# Nanobody substitutions against a bacterial DjlA N-terminal domain protein

A surface crowded with carboxylates is costly to strip of water, and a binder that covers the nonpolar side chains among them must also accommodate their charge. This is the problem posed by a largely helical site on the target, a bacterial co-chaperone DjlA N-terminal domain-containing protein. All structures and binding effects described here are computed, not measured.

Target sequence: MGIKTKTIAPFIAAAATAQGAYDEIAQECVADLAEELELNDLQKEVEAAFKKIEKLSDDDFDAYLEEAAKAVKAGEKEATLLISLQVLASDGVITADEMENYFAFAELLGIDDEKASELFDDFVEEADDLEIEA

Starting nanobody: EVQLVESGGGVVQPGRSLRLSCAASGFFIKHWGMHWVRQAPGKGLEWIGNIDSLGNTNYNPSLKSLVTISRDDSTNTLYLQMNSLRAEDTAIYYCARARGFRRYYDGKFAYWGKGTLVTVSS

Here is the predicted structure of the unmutated complex.
């Protein structure tokens, strides 16, 4: 896996913030991702990114994510987006805010809306217990 | 390129209804929060309401009984239905797209239309 922890940690932390907070459910999701992706420092880097995000104004948060998106290599953009979606869905529910965050992440990463929609639909179709809250 | 183009404004008599349209291109409106905002002459921006990506609507409490927001995903068009128009509803009406991480919008939308003027006059 060519994905670097410092590159994806901002997106994971932002996704956890949108889902509610960096709580036990989000932390377990990140631990599972760290094991699956063999990224030993992921939990530490995500926690650091989350604490930084908590202190940012809205404009500084936007700039932070824009810079993080520039660091993602072309071949890693879809994987980064899907990792973010796993975190957004970690409590078993996708809200309207989380869906909108997902498409905002896709736009920052330069993934067109049609492709992002296909990835989203595939993720939801494969999930057994995932609810989209109307 | 993301674009929003409002239409349907004009001069209407008090008590009448009017439907405004916002044609979107460069993105699918069903994936985003979409908002209507207006600016009366000499006033600041006033949020009217939104429709989120799941189709839920929220309205400014002072306007709730007078307006309805809807969308047509197949034509990528957002609508604002306004009823029982009053002189104080005279304003430039804008549609705007949310940026994802903001819960409310008070002039910090990522994309705006050029606006459409509604004049309510007897």
């Amino acid at each position: 896996m060519g994905i670097k922890t410092k590159t994806i940690a901002p997106f994971i932390a932002a996704a956890a913030t949108a889902q509610g907070a960096y709580d036990e459910i989000a932390q377990e999701c990140v631990a599972d991702l760290a094991e699956e992706l063999e990224l030993n420092d992921l939990q530490k880097e995500v926690e650091a990114a989350f604490k930084k995000i908590e202190k940012l104004s809205d404009d500084d948060f936007d700039a932070y994510l824009e810079e993080a998106a520039k660091a993602v290599k072309a071949g890693e953009k879809e994987a980064t987006l899907l990792i973010s979606l796993q975190v957004l869905a970690s409590d078993g529910v996708i809200t309207a805010d989380e869906m909108e965050n997902y498409f905002a992440f896709a736009e920052l990463l330069g993934i067109d809306d049609e492709k992002a929609s296909e990835l989203f639909d595939d993720f939801v179709e494969e999930a057994d217990d995932l609810e989209i809250e109307a | 390129e993301v674009q929003l183009v409002e239409s349907g404004g004009g001069v209407v008599q008090p008590g009448r209804s009017l439907r405004l349209s916002c044609a979107a291109s460069g993105f699918f409106i069903k994936h985003w929060g979409m908002h209507w905002v207006r600016q009366a002459p000499g006033k600041g921006l006033e949020w009217i309401g939104n429709i989120d990506s799941l189709g839920n609507t929220n309205y400014n409490p002072s306007l709730k009984s007078l307006v309805t927001i809807s969308r047509d995903d197949s034509t990528n068009t957002l609508y604002l239905q306004m009823n029982s128009l009053r002189a104080e509803d005279t304003a430039i009406y804008y549609c705007a797209r949310a940026r994802g991480f903001r819960r409310y919008y008070d002039g910090k939308f990522a994309y705006w239309g050029k606006g459409t003027l509604v004049t309510v006059s007897s």

Residues are numbered sequentially along each chain, not by an antibody scheme. Initially, CDR1 lies against target F103 and D113, CDR2 against target A96 and the C-terminus, and CDR3 across the helices bearing target D62 and A104. Each mutant is built on and compared with the baseline, the best design so far.

## 1. S53R

With S53R in CDR2, predicted affinity falls sharply. The serine fits against target M99 and E100, hydrogen-bonding to E100 and the A96 backbone. The mutant yields no reliable model of the complex, so the idea that arginine is too long for this spot remains an inference.

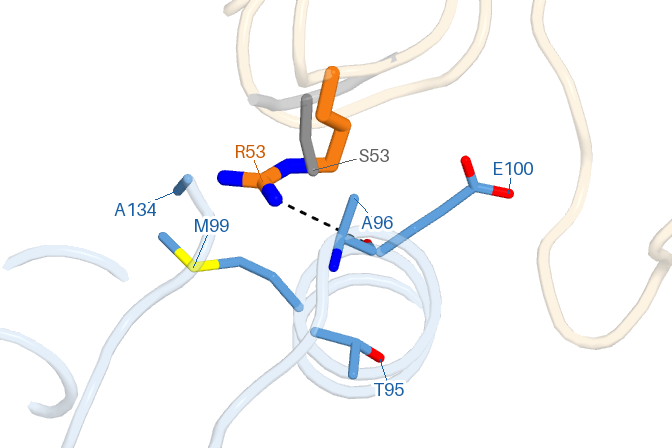
S53R beside target A96, M99 and E100, with the old side chain in gray, the new one in orange and target residues in blue. In every panel, a dashed line is a polar contact in that particular model; the text goes by what most predictions agree on, which may be fewer bonds.

## 2. N58D+F101L

N58D+F101L raises predicted affinity and becomes the baseline. In CDR3, leucine retains the phenylalanine's contacts with target F61, A104 and F105, and trades L65 for D62 and L108. It may fit this hydrophobic patch better, although a contribution from N58D, which has no stable contact before or after, cannot be excluded.

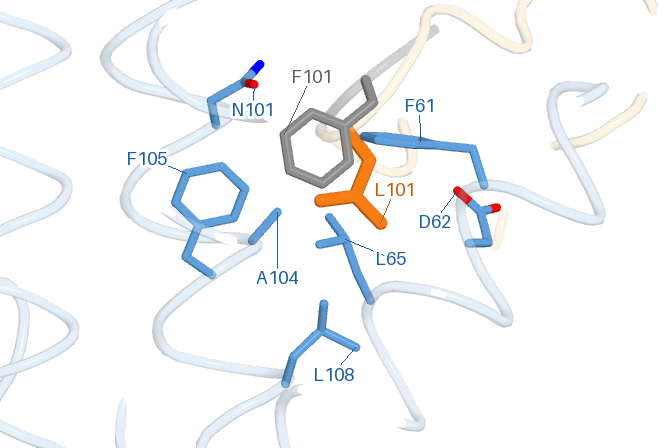
F101L among target F61, D62, L65, A104, F105 and L108.

## 3. R97K+L101D

R97K+L101D brings a large fall in predicted affinity, and no dependable binding geometry emerges. In the baseline, binder R97 forms a salt bridge with target E107, while binder L101 covers the hydrophobic patch. Burying a carboxylate there, near target D62, is probably costly, but the shorter lysine may also matter.

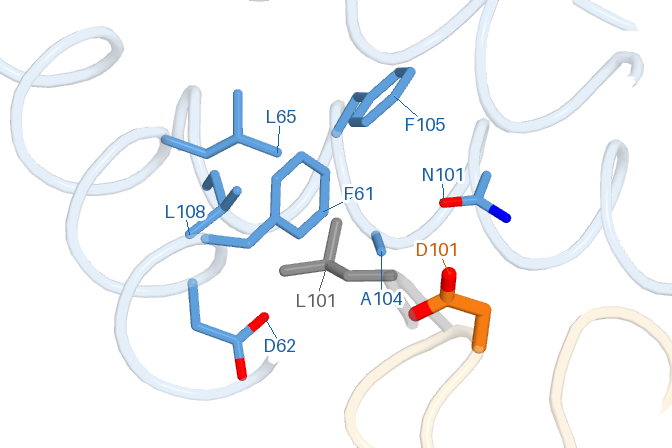
L101D among target F61, D62, A104, F105 and L108.

## 4. G100T+R102F

For G100T+R102F, predicted affinity falls steeply. Threonine loses the glycine's backbone hydrogen bonding to target N101 and only grazes D62. Phenylalanine rests on target D58 and D62, but cannot reproduce the arginine's salt bridge to D58 or its hydrogen bonds to the target backbone at I53 and L56. Either CDR3 substitution could be responsible.

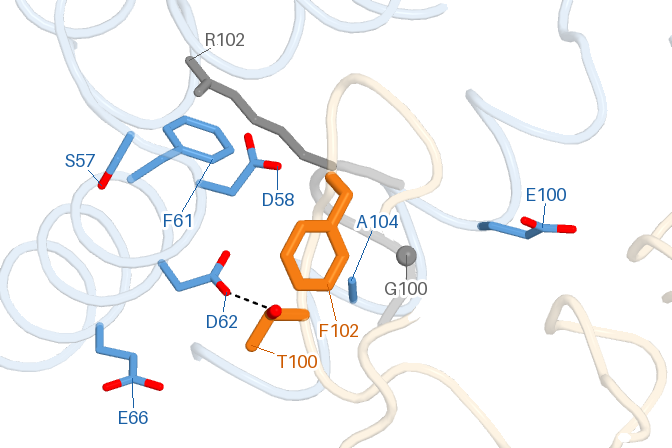
G100T+R102F near target D58, F61, D62 and E100.

## 5. R99Y+G100M

R99Y+G100M lowers predicted affinity. Tyrosine gives up the arginine's salt bridge to target D62 for marginal contact with E66 and E107. Methionine lies against target D62 and E66, without the glycine's bonds to target N101. Uncharged bulk appears to be a poor replacement for these polar interactions.

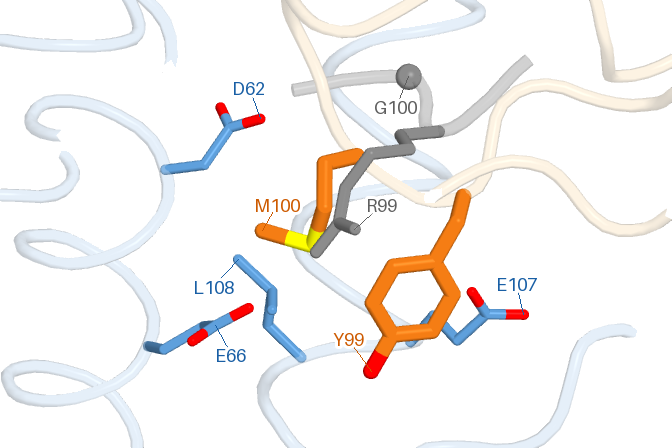
R99Y+G100M near target D62, E66 and E107, with the old binder superimposed on the new pose.

## 6. H31N+Y104D

With H31N+Y104D, predicted affinity rises, and both substitutions are carried forward. In CDR1, asparagine preserves the histidine's packing against target F103 and hydrogen bonds to D113 and S117, while binder W32 gains a hydrogen bond to target D113. In CDR3, aspartate loses the tyrosine's contact with target D58, and binder D52 now sits near the like-charged target E100. The added hydrogen bond may explain the gain, but neither substitution is isolated.

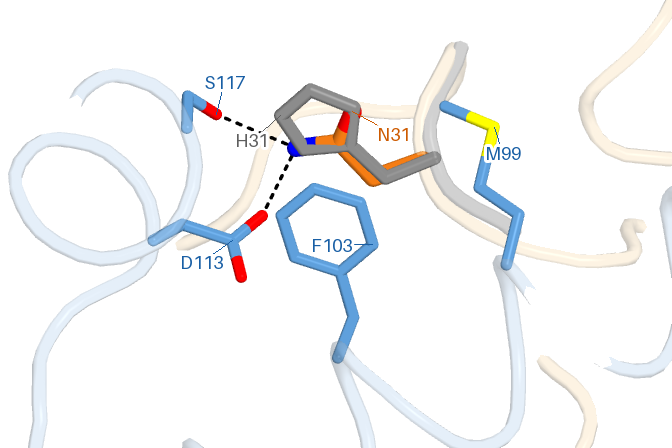
H31N beside target F103, D113 and S117.

## 7. D104S+K108N

D104S+K108N leaves predicted affinity about level, so the baseline stands. Serine brushes target D58, and asparagine loses the lysine's salt bridge to target D59. Either both CDR3 substitutions matter little or their effects cancel.

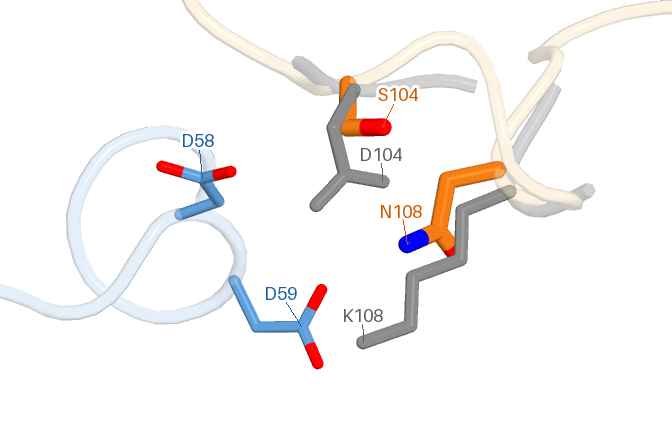
D104S+K108N near target D58 and D59.

## 8. R103Y

R103Y makes little difference to predicted affinity and is not retained. The CDR3 arginine scarcely reaches target D58, whereas tyrosine lies against both D58 and F61. Its neighbours lose packing, binder L101 with target D62 and binder R102 with target D58, which may offset the added contact.

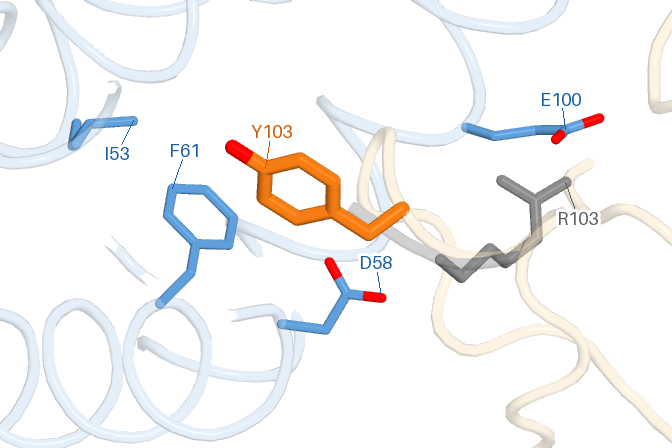
R103Y near target I53, D58 and F61.

## 9. S53I+R102P

With S53I+R102P, predicted affinity holds steady, and the baseline is kept. Isoleucine lacks the serine's hydrogen bonds but contacts target M99, E100 and F103. Proline gives up the salt bridge to target D58 and settles against target A18, F61, N101 and F105, while binder R103 takes over bonding to the target I53 backbone. New packing and this handover may compensate for the losses.

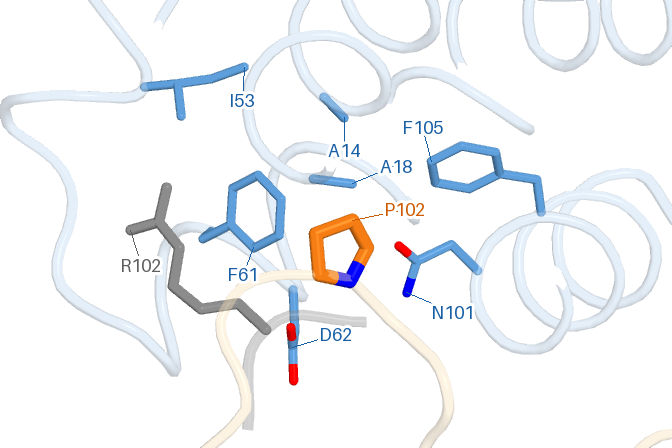
R102P among target A18, F61, N101 and F105.

## 10. F28S+G100S

F28S+G100S causes a steep fall in predicted affinity. Backbone hydrogen bonds to target D113 and N101 persist, but CDR1 loses the phenylalanine's packing against target D113 and E114. The missing ring is a plausible cause, as is the loss of glycine's conformational freedom in CDR3.

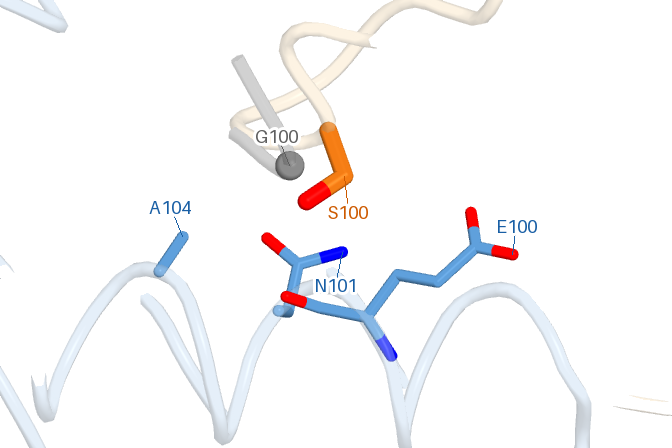
G100S beside target E100, N101 and A104.

## 11. R103K

After R103K, predicted affinity is essentially unchanged, and arginine stays. Lysine replaces a glancing contact with target D58 by a salt bridge to target D97. The new ion pair may only just repay its cost in desolvation.

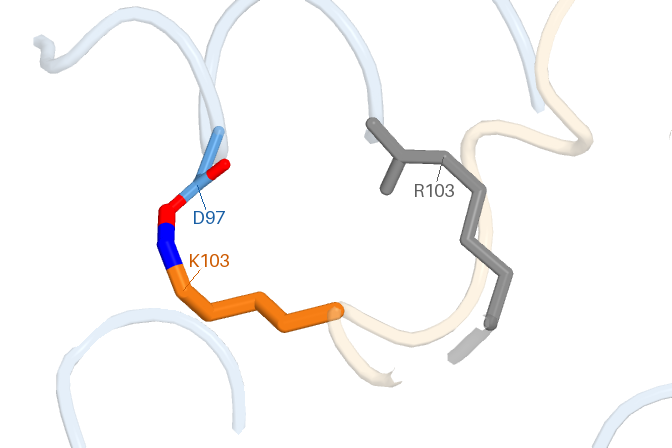
R103K with target D97, the old binder overlaid on the new pose.

## 12. R97T

R97T lowers predicted affinity sharply. Threonine, short and neutral, loses the salt bridge to target E107. Further along CDR3, R99 releases target D62 and G100 no longer bonds to target N101. This single substitution suggests that binder R97 both supplies a charge partner and positions the loop.

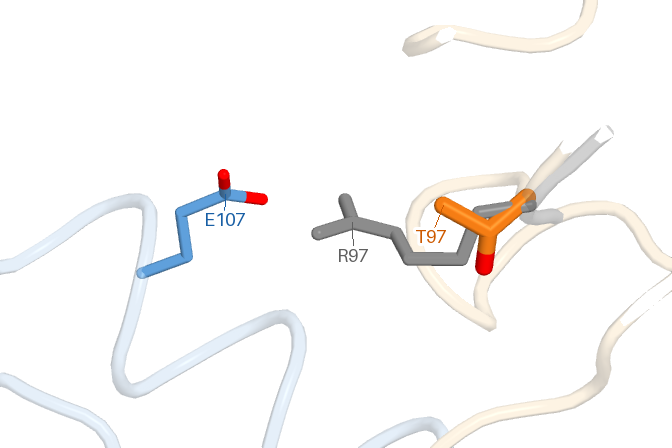
R97T with target E107.

## 13. R102W

R102W has no appreciable effect on predicted affinity and is not adopted. Tryptophan leaves the arginine's partners, target D58 and F61, for T17 and A18, and its backbone bonds to target N101. As in mutant 9, binder R103 picks up the target backbone at I53 and L56, which may explain the tolerance.

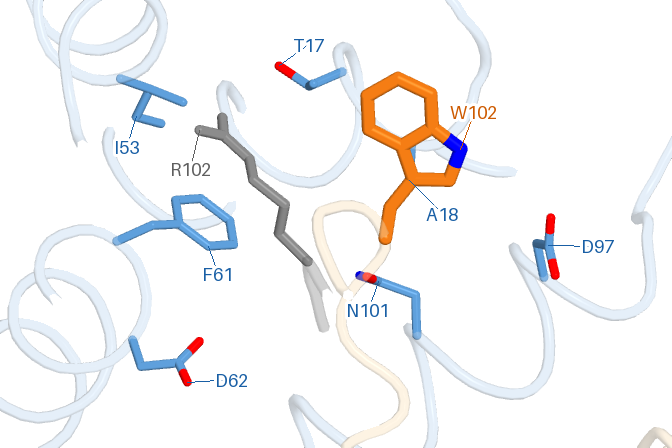
R102W among target T17, A18, I53, F61 and N101.

## 14. K108N

With K108N alone, predicted affinity rises, giving a new baseline. The salt bridge to target D59 disappears, and asparagine makes no lasting contact. Binder R103 gains packing against target D62 as binder R99 loses it, and binder D106 approaches the like-charged target D59. These shifts do not clearly explain the gain. Comparison with mutant 7 suggests that D104S cancels the benefit there.

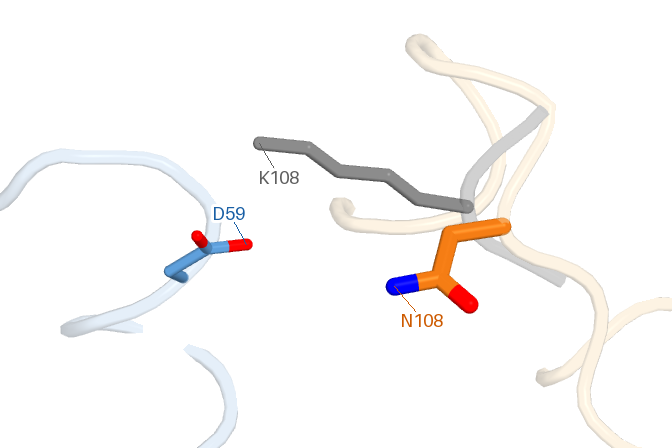
K108N with target D59.

## 15. L101Y+Y111R

For L101Y+Y111R, predicted affinity falls. Tyrosine covers more of the hydrophobic patch and hydrogen-bonds to target D62, while the new arginine turns a faint contact with target E107 into a salt bridge. However, binder R102 loses contacts with target F61 and D62, and binder R103 loses packing with target D59. The larger ring may displace the loop, though Y111R could also contribute.

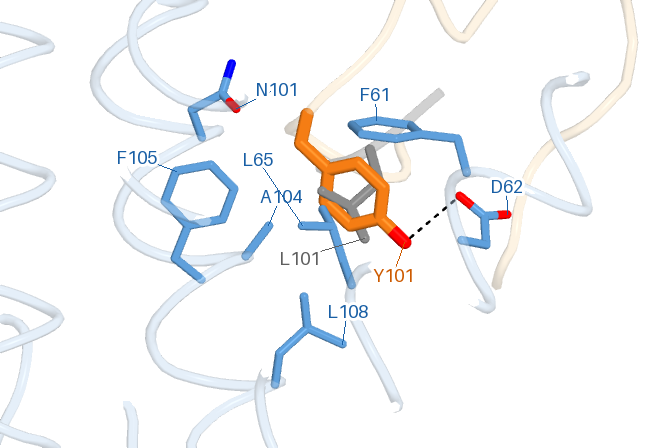
L101Y among target F61, D62, L65, A104, F105 and L108.

## 16. R103W

R103W produces a fall in predicted affinity. In this baseline, the arginine forms a salt bridge with target D59 and a backbone hydrogen bond to D62, whereas tryptophan merely skims these acids. The tolerance of tyrosine in mutant 8 probably reflects an earlier baseline in which the arginine is hardly engaged.

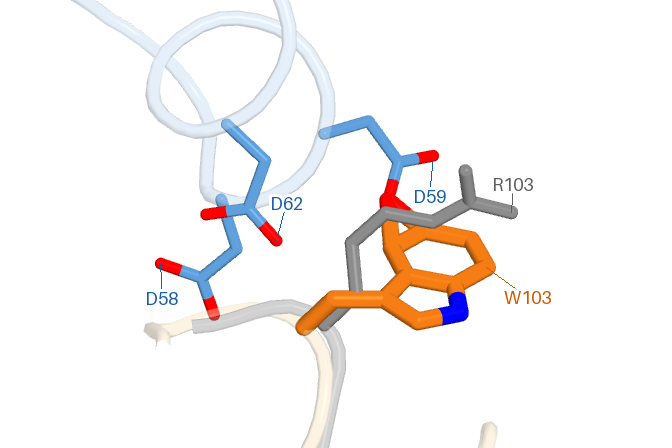
R103W near target D58, D59 and D62.

## 17. F28S+R99K

F28S+R99K lowers predicted affinity. Serine keeps the backbone bond to target D113 but loses the ring's packing against D113, E114 and S117. Lysine pairs with target D62, whereas arginine also reaches E66, and binder R103 loses its salt bridge to target D59. Both substitutions remove interactions, so the cause remains unresolved.

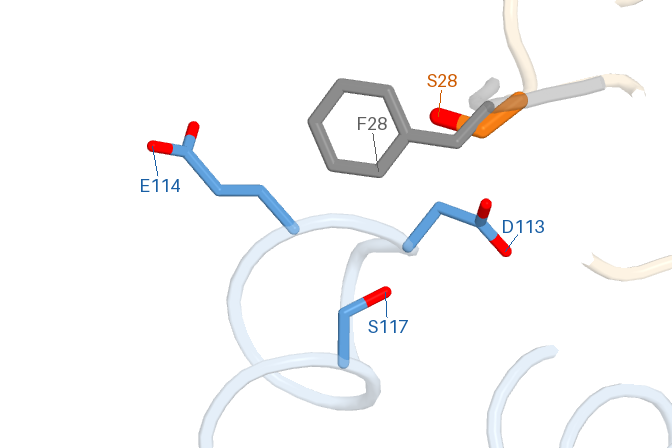
F28S beside target D113, E114 and S117.

## 18. N31V+L54Y

With N31V+L54Y, predicted affinity falls a long way. Valine still touches target F103 but cannot replace the asparagine's hydrogen bonds to D113 and S117. Tyrosine keeps the leucine's contacts and adds bonds to the target backbone at I94 and T95, yet adjacent binder S53 loses its packing and its side-chain bond to target E100. Losses in CDR1 and CDR2 apparently outweigh the additions.

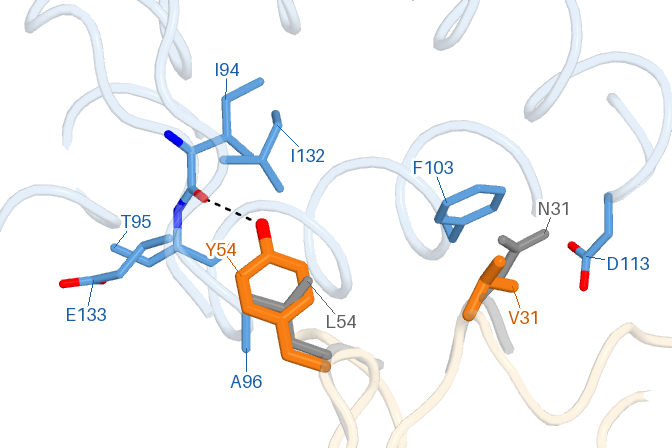
N31V+L54Y near target I94, T95, A96, F103 and D113.

## The resulting design

Mutant 14 is the best design overall. It carries H31N+N58D+F101L+Y104D+K108N, and its predicted affinity is far above that of the starting nanobody, with a confidently modelled interface.

Final sequence: EVQLVESGGGVVQPGRSLRLSCAASGFFIKNWGMHWVRQAPGKGLEWIGNIDSLGNTDYNPSLKSLVTISRDDSTNTLYLQMNSLRAEDTAIYYCARARGLRRDYDGNFAYWGKGTLVTVSS

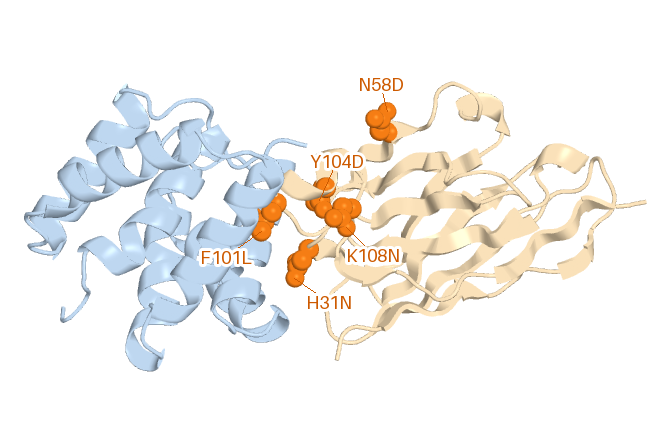
The whole final complex, with the target in pale blue, the binder in pale orange and side chains that differ from the start as orange spheres.

## What the target wants from a binder

The predictions favour CDR3 arginines placed against specific acids: binder R97 with target E107, binder R99 with target D62 and E66, and binder R103 with target D59. Single substitutions support R97 most strongly, and R103 in the final context. Positive charge is not favoured everywhere, since asparagine outperforms lysine at binder position 108 and position 102 tolerates tryptophan.

On the hydrophobic patch around target A104 and F105, the favoured designs place binder L101, preceded by G100. In CDR1 they keep aromatic F28 and W32, with a hydrogen-bonding residue at position 31 facing target D113 and S117. In CDR2 they keep S53 against target E100 and L54 against the target's C-terminus. Most of these preferences rest on paired substitutions, and that for W32 on contacts alone.

The predictions argue against arginine at binder position 53 and threonine at 97. Less directly, they disfavour replacing binder G100, removing the F28 ring, or putting an acid or an aromatic ring at position 101. Extra contacts at one position are a poor guide to predicted affinity when neighbouring residues lose theirs.